Target: HEPN domain-containing protein from Pseudomonadota

Target sequence: MSGIPFTNRELRRAWRELSAIAAPSNGVARKNPHRLLLFYAVECGLKAVWLKRQSRDLFDCDDIDDKGHNLRQLLKDLRVGASLSLPENLQLQPVIRNGNDQPRNGGVSILHQAWRYGGECASPTDQDCEDQLQRVLNWIQGELK

Starting minibinder sequence: SSASAARLAEMERAFEEAMEYLQRKDPDLSPEEREELWDSFYEQFMSAVKSGGDVEDLLRRFIQ

This is the structural model for those sequences.
């Protein structure tokens, strides 16, 4: 389903504000709400970088259809390089029911679901994913100045 | 350009409380219902963030 188009100005505002509230405070490690906010800050920031490189003011319906909420696709299209890539496969801690492990796997899209519901990433870990998103966010800051 | 500390605290609190509310509803909701509730909250939260709208009012409506 299509999302709402947002302007460069709106995406930059969201990126700045979400980055601020997602930041760890006074050495306190992030919890899942802040990790999820970090995820969304990265998404808004990447869309803003995309618009800047295209010299455009609106992330329109065609952009939404092509890139949606797919952070891996955005990073690929921005050619950020392997050091900033997001994992292709995520494995959550299995759920044990009736003595059997129930594996849970998927792409980056399961990350925000896991953090939303209190799931735990096993490989890469929650911390690994958070660190990678933070590195992307730092790169975004350099790109948007 | 920068949001006030009070605004940032309101945004952070609203987001955290919405997530906690959704987690408390675990026994009462199917996974599909949970996704629908979150998608609705998230879209409105992001719209409010982008427009400077009232996130506390949004939270109140969400946890009604």
């Amino acid at each position: 389903m299509s999302g709402i188009p947002f302007t460069n100005r709106e995406l930059r505002r969201a990126w700045r504000e979400l980055s601020a509230i997602a930041a760890p405070s006074n050495g306190v490690a992030r919890k899942n709400p802040h990790r999820l906010l970090l995820f969304y800050a990265v998404e808004c920031g990447l869309k803003a970088v995309w618009l800047k490189r295209q010299s455009r003011d609106l992330f329109d319906c065609d952009d939404i259809d092509d890139k949606g909420h797919n952070l891996r696709q955005l990073l690929k299209d921005l050619r950020v390089g392997a050091s900033l890539s997001l994992p292709e496969n995520l494995q959550l801690q299995p759920v044990i029911r009736n003595g059997n492990d129930q594996p849970r796997n998927g792409g980056v899209s399961i990350l925000h679901q896991a953090w939303r519901y209190g799931g735990e990433c096993a490989s890469p870990t929650d911390q690994d994913c958070e660190d990678q998103l933070q590195r992307v966010l730092n790169w975004i800051q350099g790109e948007l100045k | 350009s920068s949001a006030s500390a009070a605004r940032l605290a309101e945004m952070e609190r609203a987001f955290e409380e919405a997530m906690e509310y959704l987690q408390r509803k675990d026994p009462d909701l199917s996974p599909e219902e949970r996704e629908e509730l979150w998608d609705s909250f998230y879209e409105q939260f992001m719209s409010a963030v982008k427009s400077g709208g009232d996130v506390e009012d949004l939270l109140r409506r969400f946890i009604q």

All structures and effects described here come from a structure prediction model, and real binding may differ.

## Candidate 1: R34→E

R34, in the binder's second helix, rests against target Y117. Reversing its charge is expected to leave affinity about the same, so the starting design remains the current lead. The glutamate only grazes Y117, and binder E35 loses its hydrogen bond to that tyrosine, which suggests that neither contact is critical.

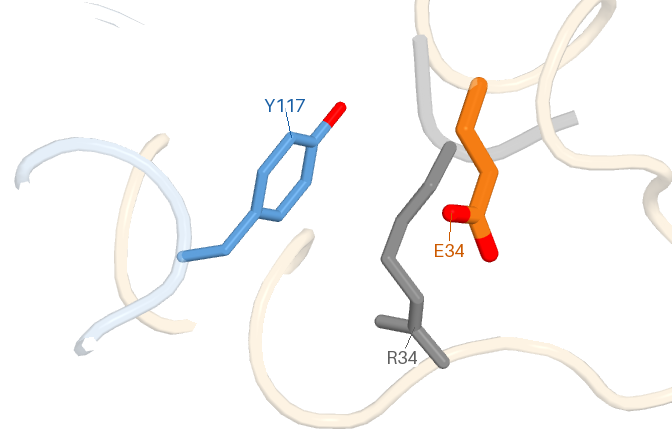
R34→E beside target Y117, with the old side chain in gray, the new one in orange and target residues in blue. Each close-up shows one of several predicted models, with close polar atoms joined by dashes; a bond that most other predictions lack is treated as absent in the text.

## Candidate 2: A3→R and R34→I

Binder A3, in the N-terminal loop, brushes target E17, while binder R34 lies against Y117. The predicted effect of the pair is negative, and neither is kept. The model cannot place this binder reliably, so contacts offer no explanation and neither mutation can be singled out.

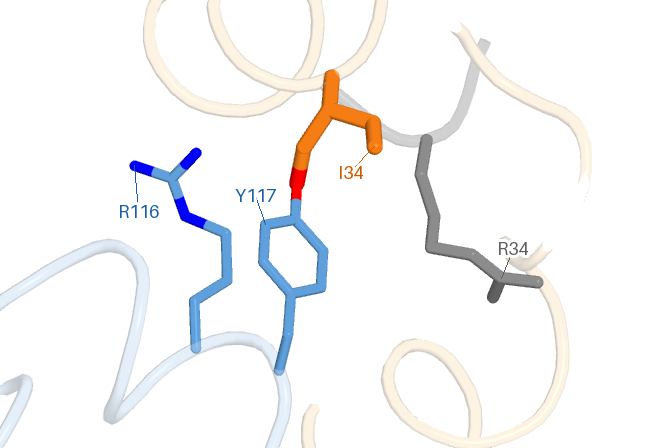
R34→I with target R116 and Y117.

## Candidate 3: F45→H

F45, in the binder's second helix, makes only glancing contact with target L18 and L37. Histidine here is expected to reduce affinity and is dropped. The resulting pose is uncertain, but a polar ring may be a poor match for the leucines, or may disturb the binder's own packing.

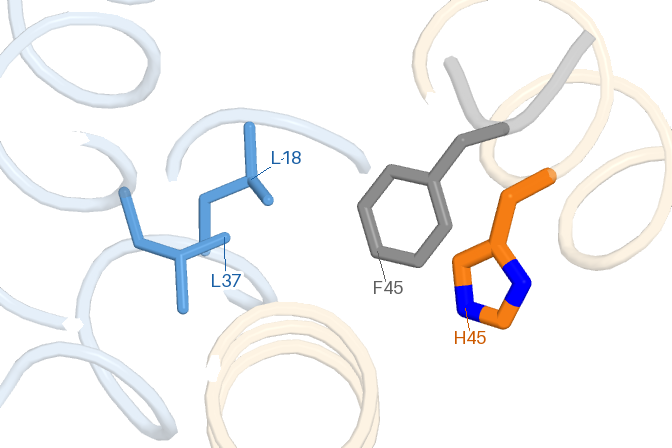
F45→H laid onto the earlier design's pose, with target L18 and L37.

## Candidate 4: K50→M

K50, near the end of the binder's second helix, lies against target F6, E10 and A14. Methionine is predicted to boost binding greatly, and this becomes the current lead.

M50 keeps those contacts and adds target M1, which binder Y42 now touches too. Binder M50 and S51 also form backbone hydrogen bonds with target R13. An uncharged, flexible chain probably suits the nonpolar surface around F6 and A14, enough to outweigh the contacts that binder L22 and Q23 lose around target R116 and Y117.

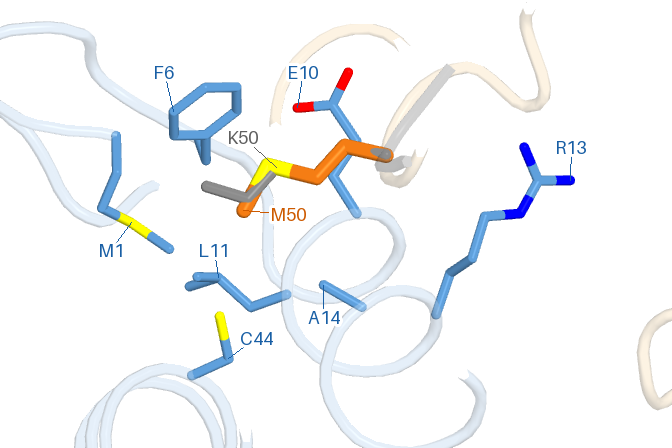
K50→M among target M1, F6, E10, R13 and A14.

## Candidate 5: W38→Y

W38, in the binder's second helix, sits against target L36 and R116. With tyrosine the predicted effect is negative, so tryptophan stays. Y38 retains both contacts and adds a hydrogen bond to target Y40, while binder Y42 loses target M1. The smaller ring may fill the space less well, a cost the new bond apparently does not repay.

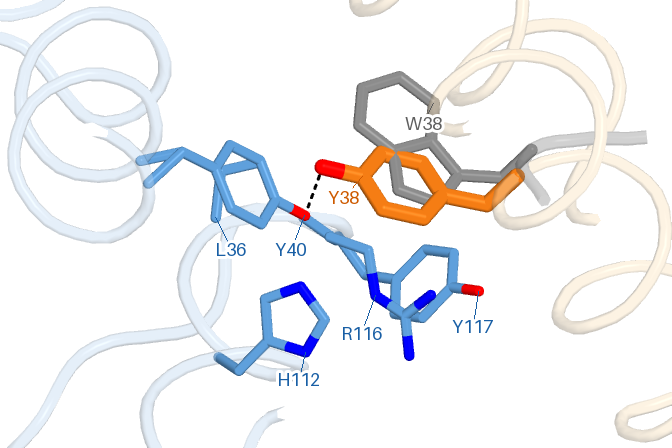
W38→Y with target L36, Y40 and R116.

## Candidate 6: M50→R

Binder M50 contacts target M1, F6, E10 and A14 and has a backbone hydrogen bond with R13. Arginine is predicted to diminish binding, and the current lead stands.

R50 keeps F6, E10 and the backbone bond but loses M1 and A14. Binder S51 also loses its bond with R13, although binder L22 regains target Y117. With lysine and arginine both behind methionine, this site seems to prefer nonpolar packing to a positive charge, despite the acidic E10 nearby.

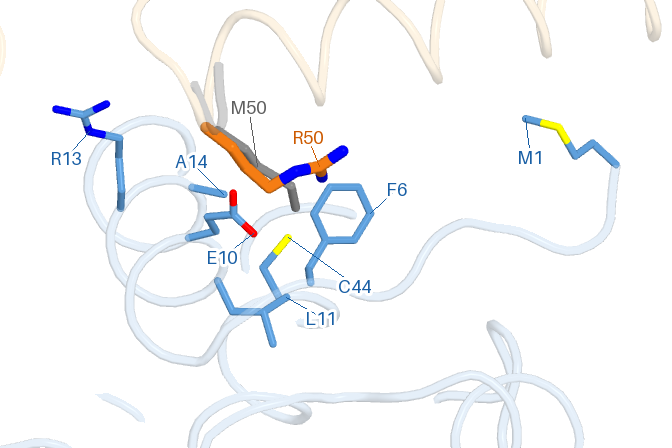
M50→R among target M1, F6, E10, R13 and A14.

## Candidate 7: Q23→I and W38→F

Q23, in the binder's first helix, only skims target R116, and binder W38 lies against L36 and R116. Together the mutations are expected to reduce affinity, and both are set aside.

I23 still hardly reaches R116, and F38 keeps the old contacts while adding target Y40. Elsewhere, target E17 loses binder A3 and M11 but gains V49. A smaller ring at 38 may again be the problem, though the mutation at 23 could also contribute.

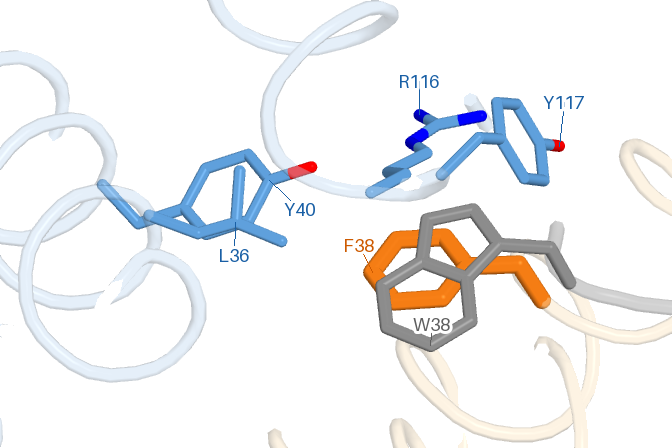
W38→F with target L36, Y40 and R116.

## Candidate 8: M11→H

M11, in the binder's first helix, leans on target E17 and I21. The predicted effect of histidine is strongly negative, so methionine remains.

H11 forms a hydrogen bond to E17 but gives up the packing against both residues. Binder F15 loses target P33 and binder D39 loses a salt bridge with R116, while binder L22 and Q23 gain contacts around Y117. A polar bond seems a poor substitute for nonpolar cover over I21.

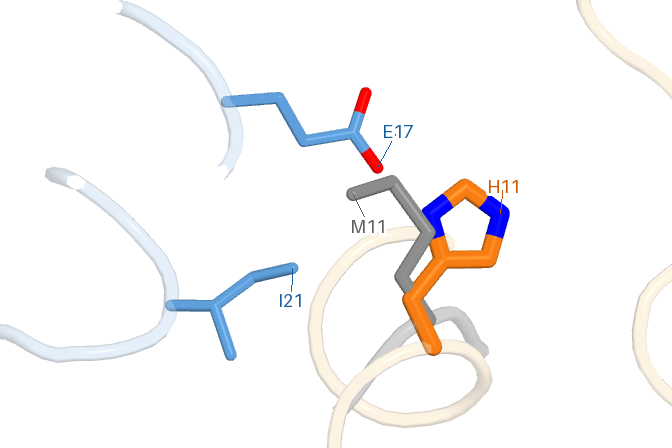
M11→H with target E17 and I21.

## Candidate 9: M46→F

M46, in the binder's second helix, touches target M1 and L18. Phenylalanine is expected to reduce affinity sharply and is not adopted. No dependable pose emerges, but a rigid ring may not fit where methionine can bend.

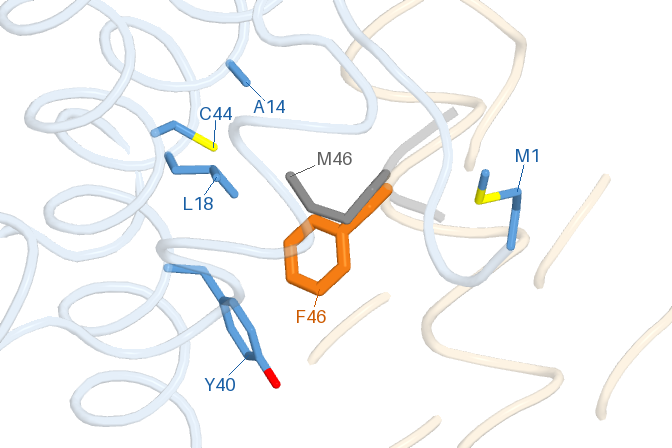
M46→F with target M1, A14, L18, Y40 and C44.

## Candidate 10: F15→I

From the binder's first helix, F15 sits on a nonpolar patch formed by target P33, L36 and L37. Isoleucine is predicted to diminish binding greatly, leaving the current lead in place. The binder's placement becomes uncertain. Hydrophobicity alone appears insufficient here, perhaps because a short, branched side chain cannot span the patch.

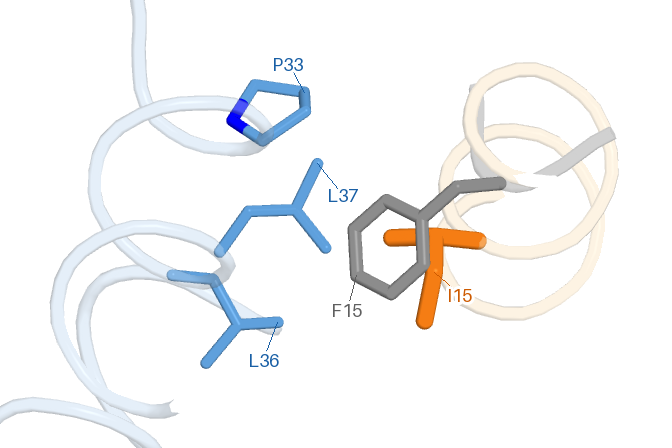
F15→I with target P33, L36 and L37.

## Candidate 11: F15→Q

Binder F15, on target P33, L36 and L37, now becomes a polar amide. A large drop in affinity is expected, and phenylalanine stays. Again the model settles on no clear pose. Both replacements lack a broad, flat ring, which is probably what this patch needs.

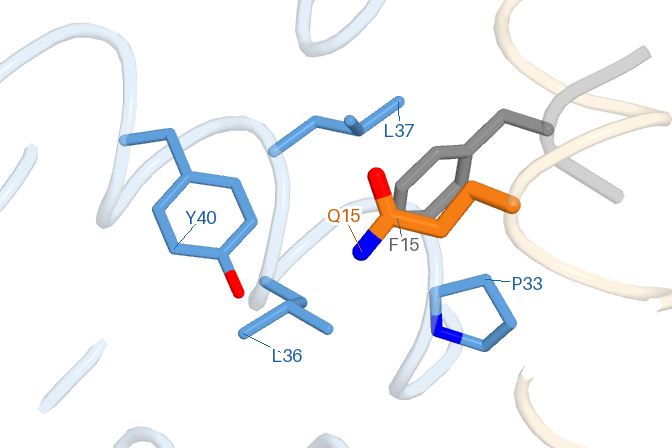
F15→Q with target P33, L36, L37 and Y40.

## Candidate 12: Y42→K

Y42, in the binder's second helix, contacts target M1 and Y40. Lysine is expected to enhance affinity, and this candidate takes over as the current lead.

K42 touches only Y40. Binder Q23 regains a hydrogen bond to the backbone of target R116, but binder E35, D39 and S51 lose polar links to target Y117, R116 and R13, respectively. The contacts do not readily explain the gain. Attraction to nearby target E43 is possible, though no salt bridge appears.

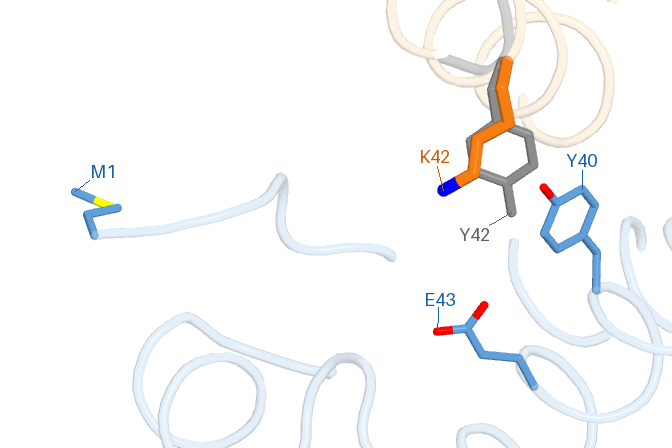
Y42→K with target M1, Y40 and E43.

## Candidate 13: R7→K and E16→D

Both positions are in the binder's first helix. R7 has no lasting contact with the target, whereas E16 rests on target P33 and forms a hydrogen bond to H34. The predicted effect is strongly negative, and neither mutation is carried forward.

Although both charges are preserved, the pose becomes unreliable. Aspartate is shorter than glutamate and less suited to a helix, which may matter, but its effect cannot be separated from that of K7.

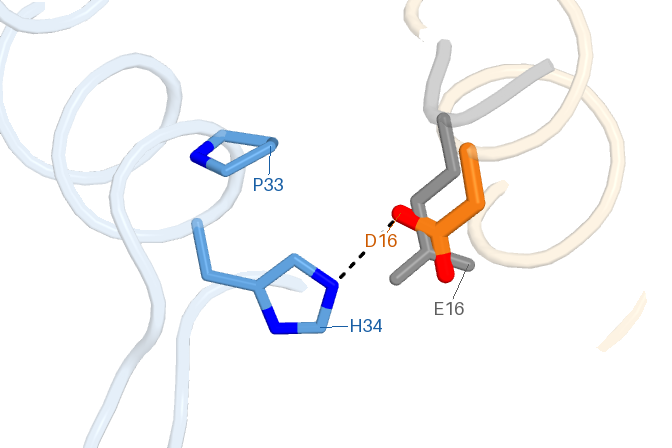
E16→D with target P33 and H34.

## Candidate 14: M19→Q

M19, in the binder's first helix, nestles against target P33, L36 and R116. Glutamine is predicted to diminish binding severely and is discarded.

Q19 keeps P33 and forms hydrogen bonds to the backbone of target W115 and R116, and binder D39 recovers its salt bridge with R116. The packing against L36 and R116 is gone, however. As at position 11, new polar bonds apparently fail to replace a methionine's nonpolar contact.

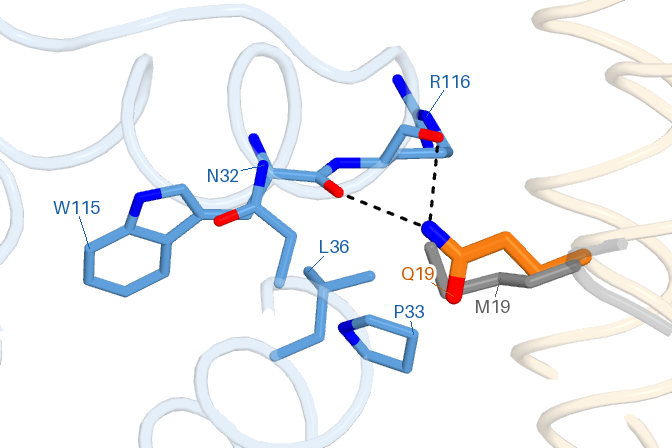
M19→Q with target P33, L36, W115 and R116.

## Candidate 15: V49→W

V49, in the binder's second helix, lies against target A14. Tryptophan is expected to reduce affinity greatly, so valine is retained. The model finds no convincing arrangement for the complex. The binder probably comes too close to the target helix here to admit so large a ring.

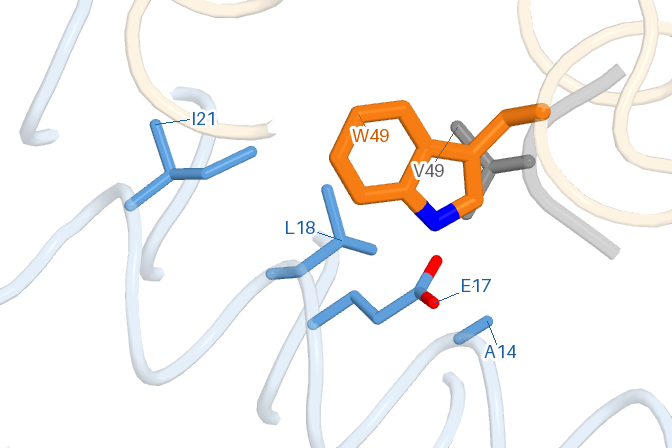
V49→W with target A14, E17, L18 and I21.

## Candidate 16: D26→A and S51→Y

D26, at the end of the binder's first helix, makes no consistent target contact, and S51, in the second, just reaches target R13. The pair is predicted to boost binding and joins the current lead.

A26 now touches target Y117, while Y51 lies against target E10 and forms a hydrogen bond to it. Binder E12, L22 and V49 gain contacts with target H34, R116 and E17, respectively, as binder A3 and L8 lose some. Extending the interface at both ends may explain the gain, but neither mutation is tested alone.

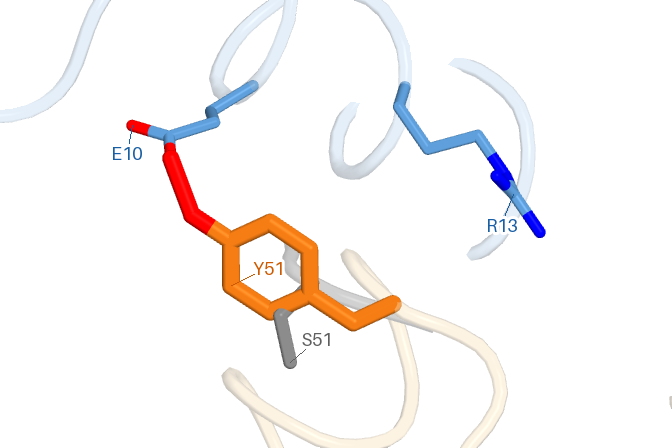
S51→Y with target E10 and R13.

## Candidate 17: E43→D and F45→L

In the binder's second helix, E43 grazes target I4, and F45 now rests on target L37. The predicted effect is strongly negative, and the current lead is unchanged. No trustworthy pose is available to show why. Losing the phenyl ring would fit the histidine result at 45, though the aspartate may share responsibility.

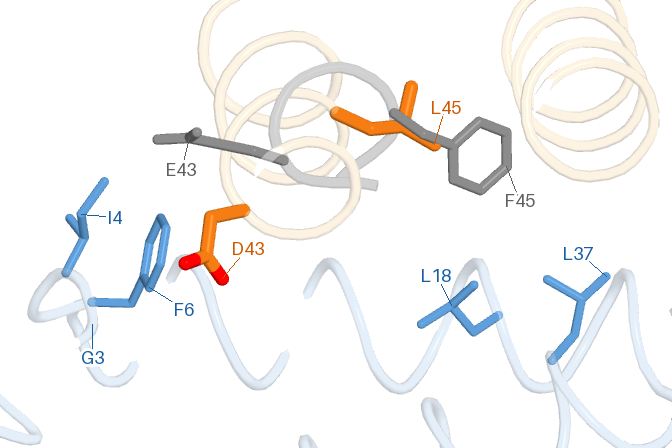
F45→L and E43→D with target I4, F6, L18 and L37.

## Candidate 18: E16→I and E43→S

In the current lead, binder E16 lies on target P33, and binder E43 has only a faint contact with target I4. These mutations are expected to enhance affinity, and both are kept.

I16 stays on P33, S43 has no regular target partner, and binder E12 stops packing against target H34. Isoleucine may suit the nonpolar proline ring better, and shedding negative charge may also help. The contacts change little and do not reveal which mutation matters.

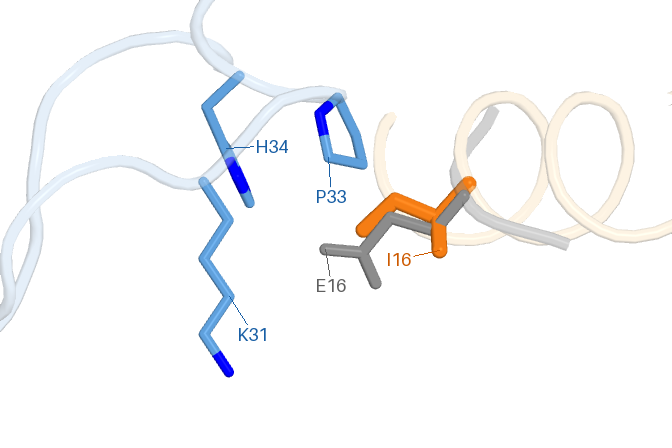
E16→I with target K31, P33 and H34.

## Final design

Candidate 18 is the best design overall, carrying E16→I, D26→A, Y42→K, E43→S, K50→M and S51→Y. Its interface is modelled with confidence, and its predicted affinity is far higher than that of the starting design.

Final sequence: SSASAARLAEMERAFIEAMEYLQRKAPDLSPEEREELWDSFKSQFMSAVMYGGDVEDLLRRFIQ

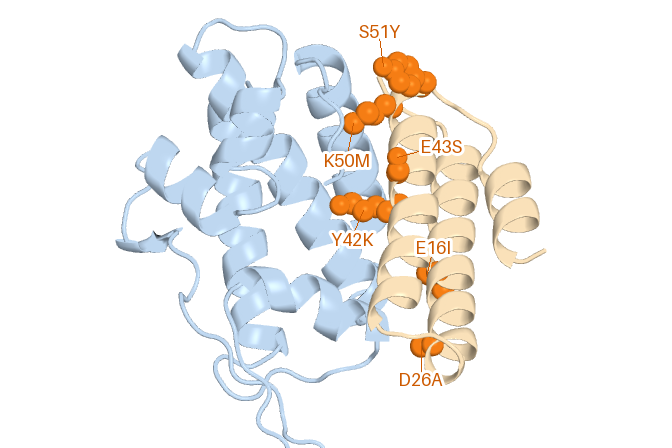
The final complex, with the target in pale blue, the binder in pale orange and side chains that differ from the start as orange spheres.

## What the predictions favor

The predictions favor nonpolar packing from both binder helices. In the first, position 15 prefers phenylalanine over target P33, L36, L37 and Y40. It is flanked by methionines at 11, against target E17 and I21, and at 19, against target P33, L36 and R116.

In the second helix, the preferences are tryptophan at 38 beside target Y40 and R116, phenylalanine at 45 on target L37, flexible methionine at 46 on target L18, and compact valine at 49 on target A14. Methionine at 50, against target F6, E10 and A14, gives the largest predicted gain.

The edges allow more variety. Lysine is favored over tyrosine at binder position 42, and 34 tolerates either charge. A26 with Y51, and I16 with S43, are supported only as pairs.

The predictions argue against polar replacements at binder positions 11, 15, 19 and 45, even where they add hydrogen bonds. They also disfavor smaller side chains at 15 and 38, bulky rings at 46 and 49, and a positive charge at 50.